The starting design is an 89-residue minibinder of three helices, modeled against EutK, a bacterial microcompartment shell protein from Escherichia coli. All structures and effects on binding described here are computed, and none has been tested experimentally.

The target sequence is: MINALGLLEVDGMVAAIDAADAMLKAANVRLLSHEVLDPGRLTLVVEGDLAACRAALDAGCAAAMRTGRVISRKEIGRPDDDTQWLVTGFNRQPKQPVREPDAPVIVAESADELLALLTSVRQGMTAGEVAAHFGWPLEKARNALEQLFSAGTLRKRSSRYRLKPH

The starting binder sequence is: SLGGLLRRMRRFGLAEDFEQAMRDFERYQRQAYRVRAEIARAGSATPALRRRDRELLREMAFNNKVMLHLMNLNRDLERAREARRGAGQ

Structure prediction before any mutation:
């Protein structure tokens, strides 16, 4: 079992997005989040086997250099104790939930789970944020939120749904 | 390209939320630059400015996480669609 990391530091959000897209297309890797310590610099972190991380970094670097500037790249072949916290720190919020593609068997991650989430997020959430939290297709998140909105449980301002005050 | 990514994301209904996260990230980024400029001009940061700086960086990080999650999701959906077309088409 080998989970390697590839790190690519890029100047500019558009270049970072272009690099991330290229990395996902070039290899079987997943993007991890990174804490932001400098508002002008984004670090992309991908996880996969070492060969996939290398291929992703090659593609990402090439894409980023077309639209911006690559500041650095690095591979970590096997995270040790000192680097394991780095992976955990990147994912202090929950990782993308496990998905069952092609299995629309269970309708009911219930309105109760969504309501519990919205209770803890007082500023409300968009359909995309809900989809990201639960790992749902966006249409499922939108439909669940719209059902609660139509039922009068939520209010909606611009694309953000929040619980009505009591 | 970003335009190409957004066109592909529209197939699965992801583009609007991705664009919202981008706008929010950019908004917090501009605010973070203003706070950093104020700290530099003053030569030091007050506790309030330090707190605001951390808050802005956390908001940028949150929106970055949303964008990256949507990109992972879009790629998973693309791969699933490609597999179905290759197997059943």
């Amino acid at each position: 079992m080998i989970n390697a990391l590839g790190l690519l530091e890029v100047d500019g959000m558009v270049a970072a997005i272009d690099a991330a897209d290229a990395m996902l297309k070039a290899a079987n890797v997943r993007l991890l989040s990174h804490e932001v310590l400098d508002p002008g610099r984004l670090t992309l972190v991908v996880e996969g086997d070492l060969a996939a991380c290398r291929a992703a970094l090659d593609a990402g670097c090439a894409a980023a250099m077309r639209t911006g500037r690559v500041i650095s790249r690095k591979e970590i072949g096997r995270p040790d104790d000192d680097t394991q916290w780095l992976v955990t720190g990147f994912n202090r919020q929950p990782k993308q939930p496990v998905r069952e593609p092609d299995a629309p068997v269970i309708v009911a991650e219930s309105a109760d789970e969504l309501l519990a989430l919205l209770t803890s997020v007082r500023q409300g959430m968009t359909a995309g944020e809900v989809a990201a939290h639960f790992g749902w297709p966006l249409e499922k998140a939108r439909n669940a939120l719209e059902q609660l909105f139509s039922a009068g449980t939520l209010r909606k301002r611009s694309s953000r749904y929040r619980l009505k005050p009591h | 390209s970003l335009g190409g990514l957004l066109r592909r994301m529209r197939r699965f209904g992801l583009a609007e939320d991705f664009e919202q996260a981008m706008r929010d990230f950019e908004r917090y980024q501009r605010q973070a630059y203003r706070v950093r400029a104020e700290i530099a001009r003053a030569g030091s940061a007050t506790p309030a400015l330090r707190r605001r700086d951390r808050e802005l960086l956390r908001e940028m990080a949150f929106n970055n996480k949303v964008m990256l999650h949507l990109m992972n999701l879009n790629r998973d959906l693309e791969r699933a669609r490609e597999a179905r077309r290759g197997a059943g088409q």

Helix 1 of the binder lies by target I17, D18 and D21, with binder R8 forming a salt bridge to the last of these. Helix 2 sets F18, M22 and F25 against a hydrophobic patch of target M13, I17 and L42, then continues past target P39. Helix 3 runs from target V36 across L31 and R30, and its R75 and R79 hydrogen-bond to the target backbone around L24.

Once D17E is introduced, the predicted interaction with the target strengthens slightly. The aspartate, in helix 2, hydrogen-bonds to the backbone of target G128, whereas the longer glutamate has no lasting partner in the shifted pose. The local contacts therefore do not explain the gain. This variant becomes the current lead.

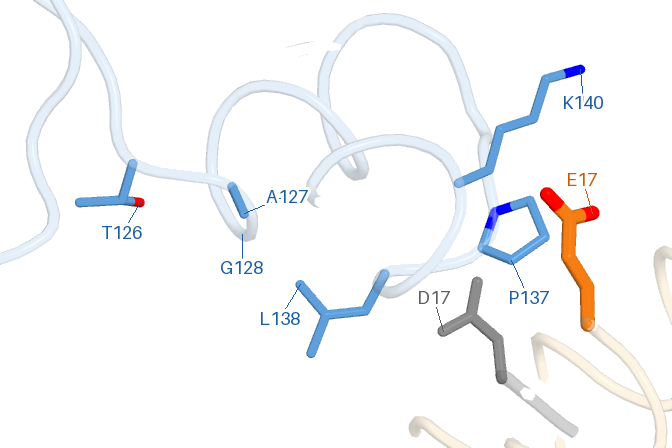
D17E near target T126 to G128 and L138, with the old side chain in gray, the new one in orange and target residues in blue. Dashes in these pictures mark polar contacts in a single prediction; the text follows the consensus of the predictions, so the two can differ.

The binder carrying A61S is predicted to match the current lead, and the mutation is set aside. In helix 3, alanine rests against target V36, while serine hydrogen-bonds to that residue's backbone and to target E35. The binder also moves and gives up contacts at target L37 and P39, which may cancel the benefit.

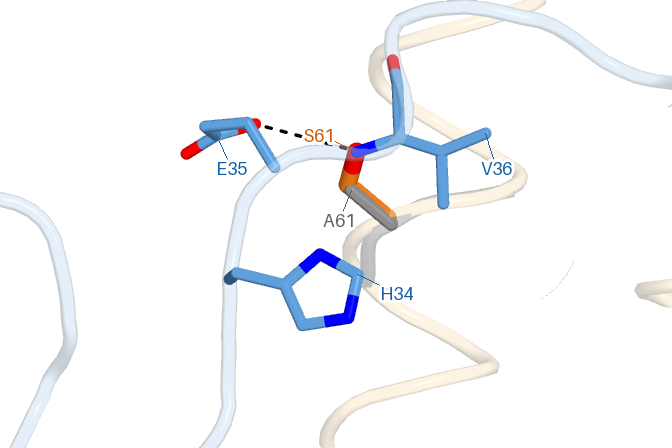
A61S beside target H34, E35 and V36.

If R81Y is made, the binder is expected to bind worse. The arginine, late in helix 3, has no consistent partner, and the tyrosine reaches target W136 and P137. However, the pose changes and binder R79 loses its hydrogen bonds to the target backbone at L24 and A27. The new aromatic contact may not repay this disturbance.

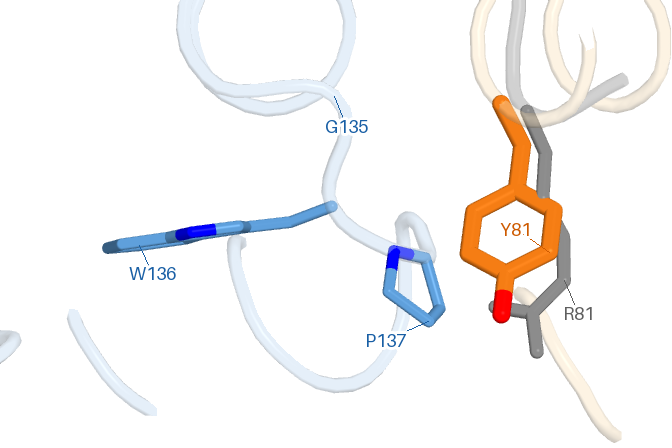
R81Y with target G135, W136 and P137.

With E26Y in helix 2, the modeled interaction weakens. Glutamate and tyrosine both lie against target M13, so the ring finds no additional partner. Its bulk may instead unseat the binder, since M22 parts from target I17 and M60 from target V36.

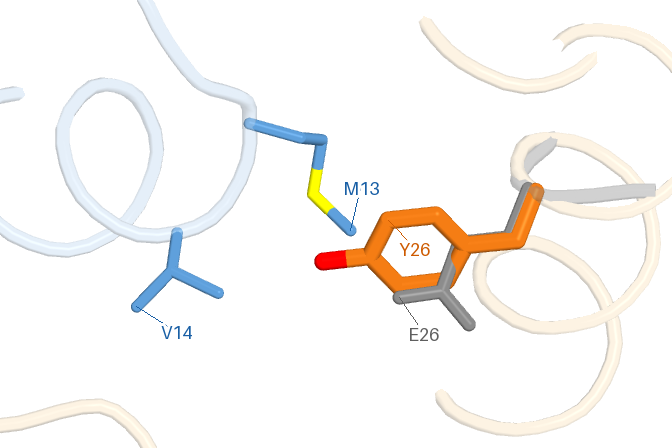
E26Y next to target M13 and V14.

The M60L variant performs about as well as the current lead in predicted binding and is not kept. Either side chain at this helix 3 position contacts target V36 and P39, although the pose moves. The site seems to accept both a flexible and a branched hydrophobic residue of similar size.

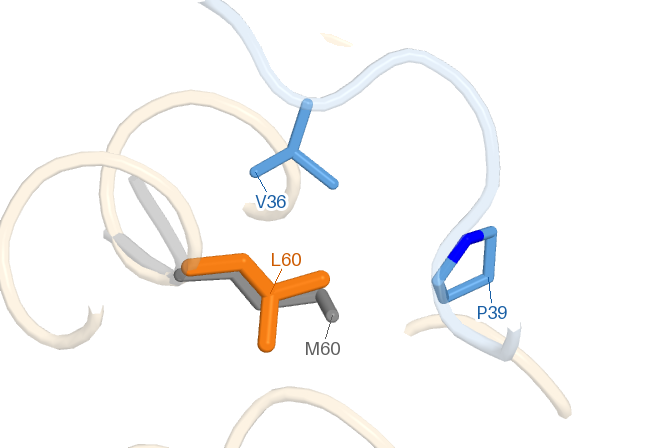
M60L against target V36 and P39.

Making R75Y is expected to leave the binder binding less well. Arginine lies along target L24 and K25 and hydrogen-bonds to the L24 backbone, while tyrosine only grazes L24. The neighboring backbone bonds from binder R79 also disappear. A rigid ring appears to be a poor substitute for a long, flexible hydrogen-bond donor here.

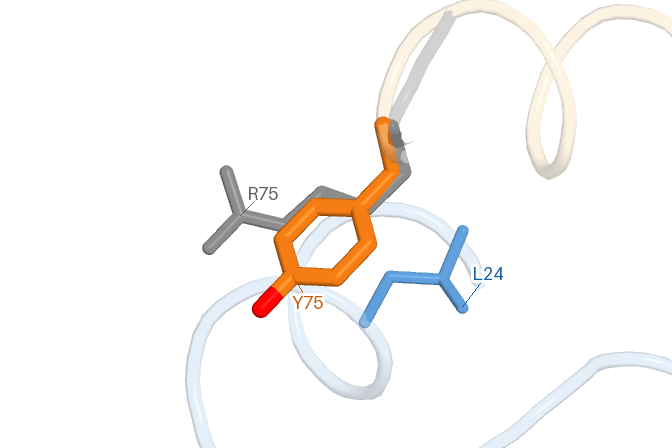
R75Y and target L24.

After L68M is introduced, the computed interaction remains essentially unaltered, so leucine stays. From the middle of helix 3, leucine touches target L31 and S33, and methionine retains only L31 in an adjusted pose. Preserving that hydrophobic contact may be sufficient.

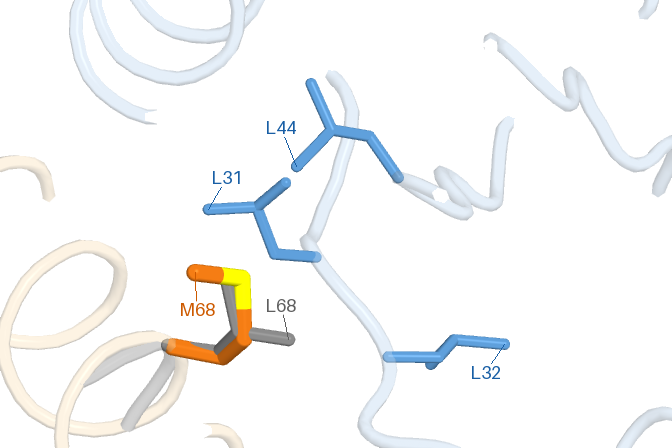
L68M among target L31, L32 and L44.

The binder with P47E is on a par with the current lead in modeled binding and does not replace it. Neither residue, at the start of helix 3, holds a contact with the target. The pose changes enough for binder R51 to reach target A132 and binder E55 to reach target P137, without evident benefit.

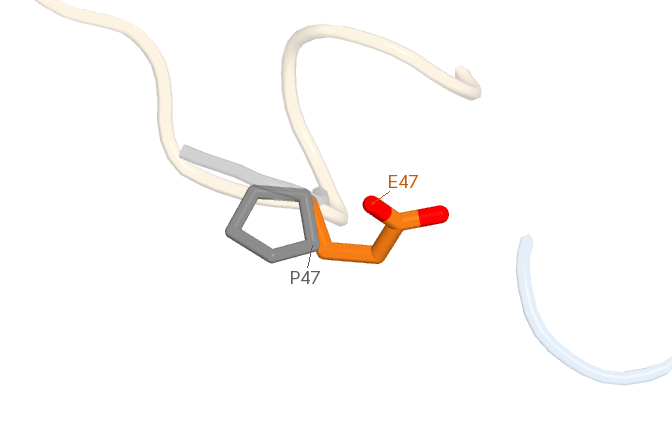
P47E, with no target residue near enough to be drawn.

If R79I is made, the binder is predicted to bind about equally well, and the current lead stands. Arginine hydrogen-bonds to target N28 and to the backbone of target L24 and A27, while isoleucine engages nothing. Either those bonds are dispensable or new contacts from binder E17 to target S158 and S159 compensate.

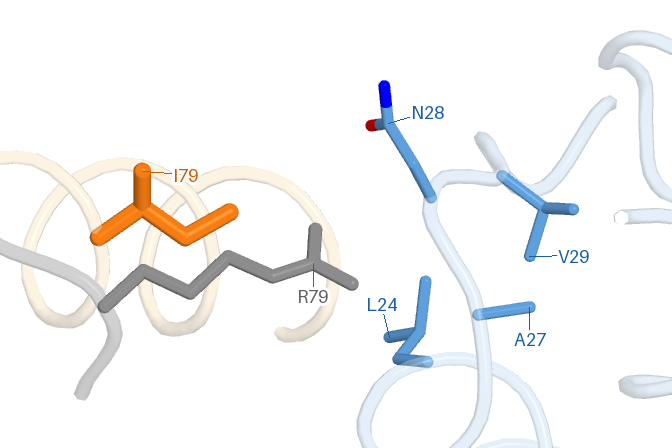
R79I facing target L24, A27, N28 and V29.

Once R75L is in place, the predicted interaction weakens. Leucine still rests on target L24 but cannot hydrogen-bond to its backbone, and it no longer touches target K25. The displaced binder also sheds contacts at target S33, V36 and P39. Together with the tyrosine result, this suggests that position 75 needs arginine's reach and polar tip.

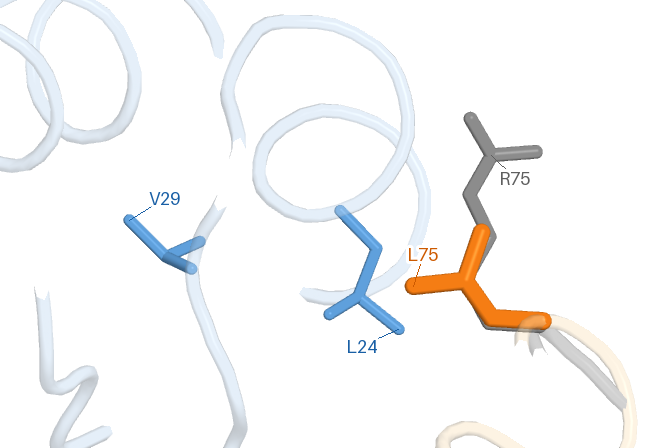
R75L beside target L24 and V29.

The binder carrying R8K underperforms the current lead in computed binding. Lysine keeps the positive charge in helix 1 but loses the salt bridge to target D21, while remaining near the similarly charged target K25. The repulsion plausibly persists without the attraction that offset it. As the pose shifts, binder R79 also loses its bonds to the target backbone.

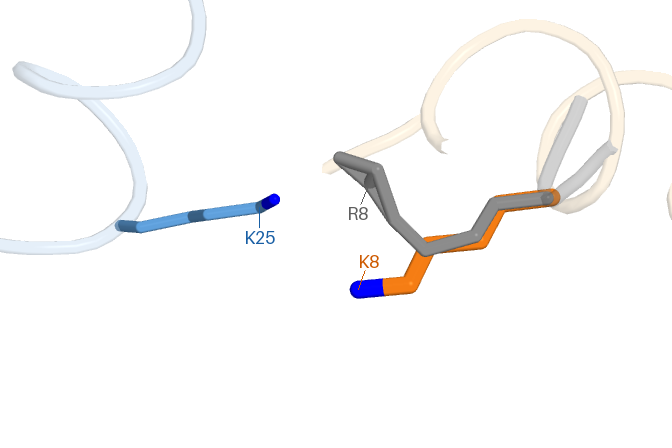
R8K near target K25.

With L73E, the binder is expected to bind the target better. Leucine has no persistent contact from this helix 3 position, whereas glutamate lies against target P137 and L138 and hydrogen-bonds to the L138 backbone. A target helix begins here, and a carboxylate suits the exposed amide groups at such a helix end, which may explain the gain. Binder E17 now also settles against target A127, G128 and L138, although binder M60 leaves target V36. D17E/L73E becomes the current lead.

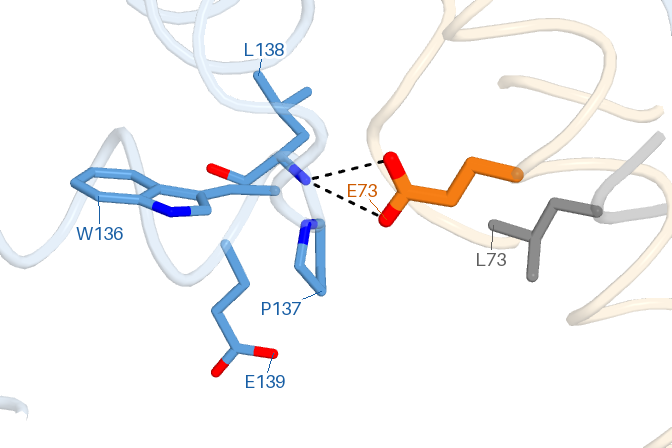
L73E alongside target W136, P137, L138 and E139.

When A61S is introduced into this background, the modeled interaction strengthens slightly. Serine exchanges alanine's packing against target V36 for a hydrogen bond to its backbone. Binder M60 regains target V36 as binder L57 releases it, and binder N64 meets target L42. The same mutation was neutral earlier, so its value seems to depend on how the surrounding interface sits. D17E/A61S/L73E is carried forward.

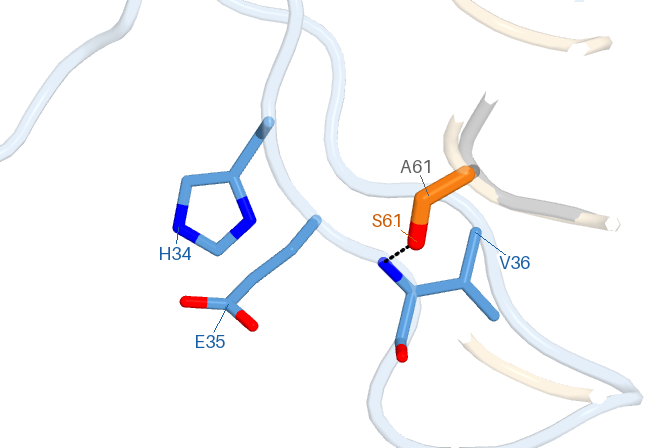
A61S with target H34, E35 and V36.

The R79N variant matches the current lead in predicted binding and is not adopted. The shorter asparagine loses all of arginine's contacts with target L24, A27 and N28, and nothing is gained elsewhere. Alongside R79I, this suggests that these hydrogen bonds contribute little overall, and that their loss in other steps is more a sign of displacement than a cause of weaker predicted binding.

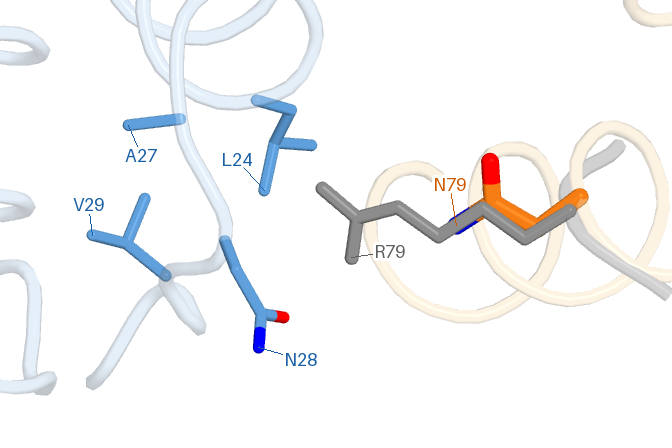
R79N opposite target L24, A27, N28 and V29.

If N64S is made, binding is expected to be much the same, and asparagine is retained. Asparagine reaches from helix 3 to target L42, which the smaller serine scarcely meets. Binder L5 also loses contact with target D21, and binder R36 with target P39, at no apparent cost.

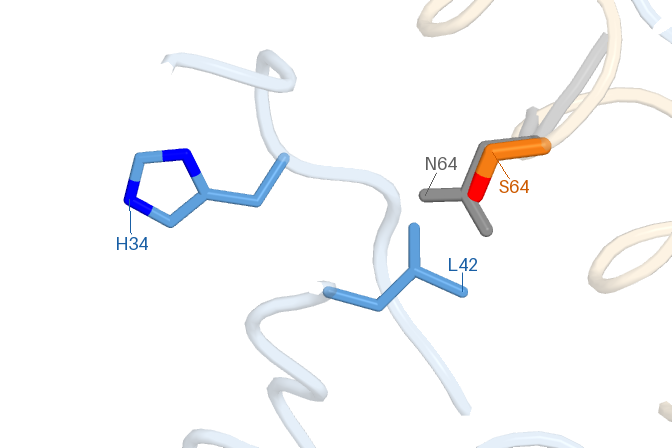
N64S near target H34 and L42.

Once L57N is introduced, the computed interaction persists with little change, leaving the current lead in place. Leucine in helix 3 covers target L37 and P39, while asparagine only brushes target V36 and L37. The lost hydrophobic contact may be peripheral, or may be offset by a new hydrogen bond from binder K65 to target Q93.

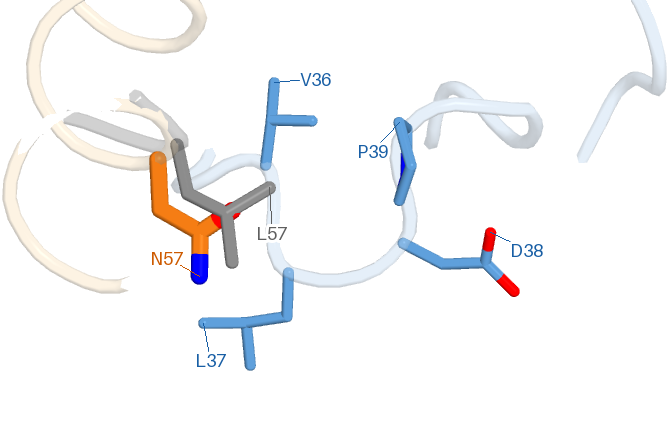
L57N by target V36, L37, D38 and P39.

The binder carrying E17F roughly equals the current lead in predicted binding, so glutamate remains. Phenylalanine keeps the contacts with target A127, G128 and L138 and adds T126, but gives up the hydrogen bond to the G128 backbone. The salt bridge from binder D24 to target R160 and the bond from binder G13 to target R142 also go. Broader packing may balance these polar losses.

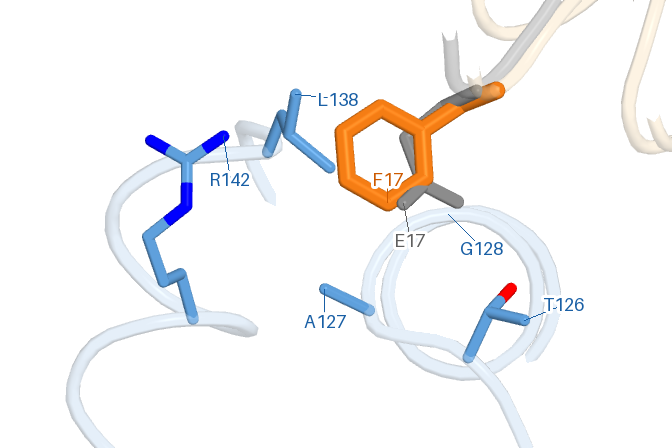
E17F amid target T126, A127, G128, L138 and R142.

The best design overall is D17E/A61S/L73E, which has a confidently modeled interface and is predicted to bind far better than the starting design.

Its sequence is: SLGGLLRRMRRFGLAEEFEQAMRDFERYQRQAYRVRAEIARAGSATPALRRRDRELLREMSFNNKVMLHLMNENRDLERAREARRGAGQ

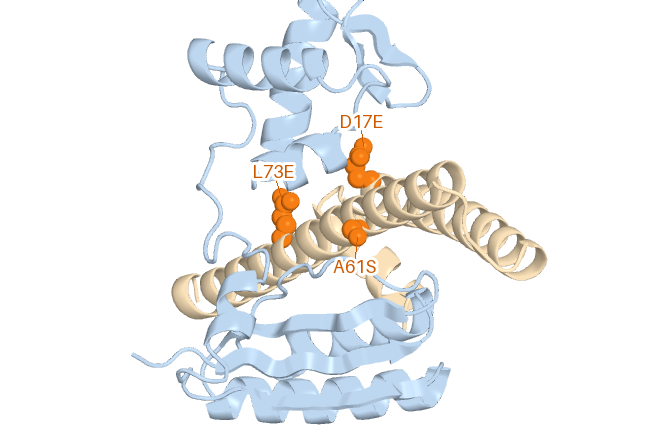
The final complex, with the target in pale blue, the binder in pale orange and the side chains of D17E/A61S/L73E as orange spheres.

The predictions favor a binder that keeps its original footing while also engaging the target surface from A127 to L138. In the model, binder F18, M22, F25, M67 and M71 cover the hydrophobic patch around target M13 and I17, although no step probes them. The clearest preferences are polar: arginine at binder position 8 to pair with target D21, arginine at 75 to reach the backbone of target L24, and glutamate at 73 to bond to the backbone of target L138. Serine at binder position 61 adds a little once E73 is present. At position 17, glutamate is slightly preferred to aspartate, and phenylalanine serves about as well in the final background.

Binder positions 47, 57, 60, 64, 68 and 79 tolerate the mutations tried, without predicted gain. The models disfavor lysine at 8, leucine or tyrosine at 75, and tyrosine at 26 or 81. Each of these creates new contacts somewhere while sacrificing established ones, so an added contact is best judged by what happens to the rest of the interface.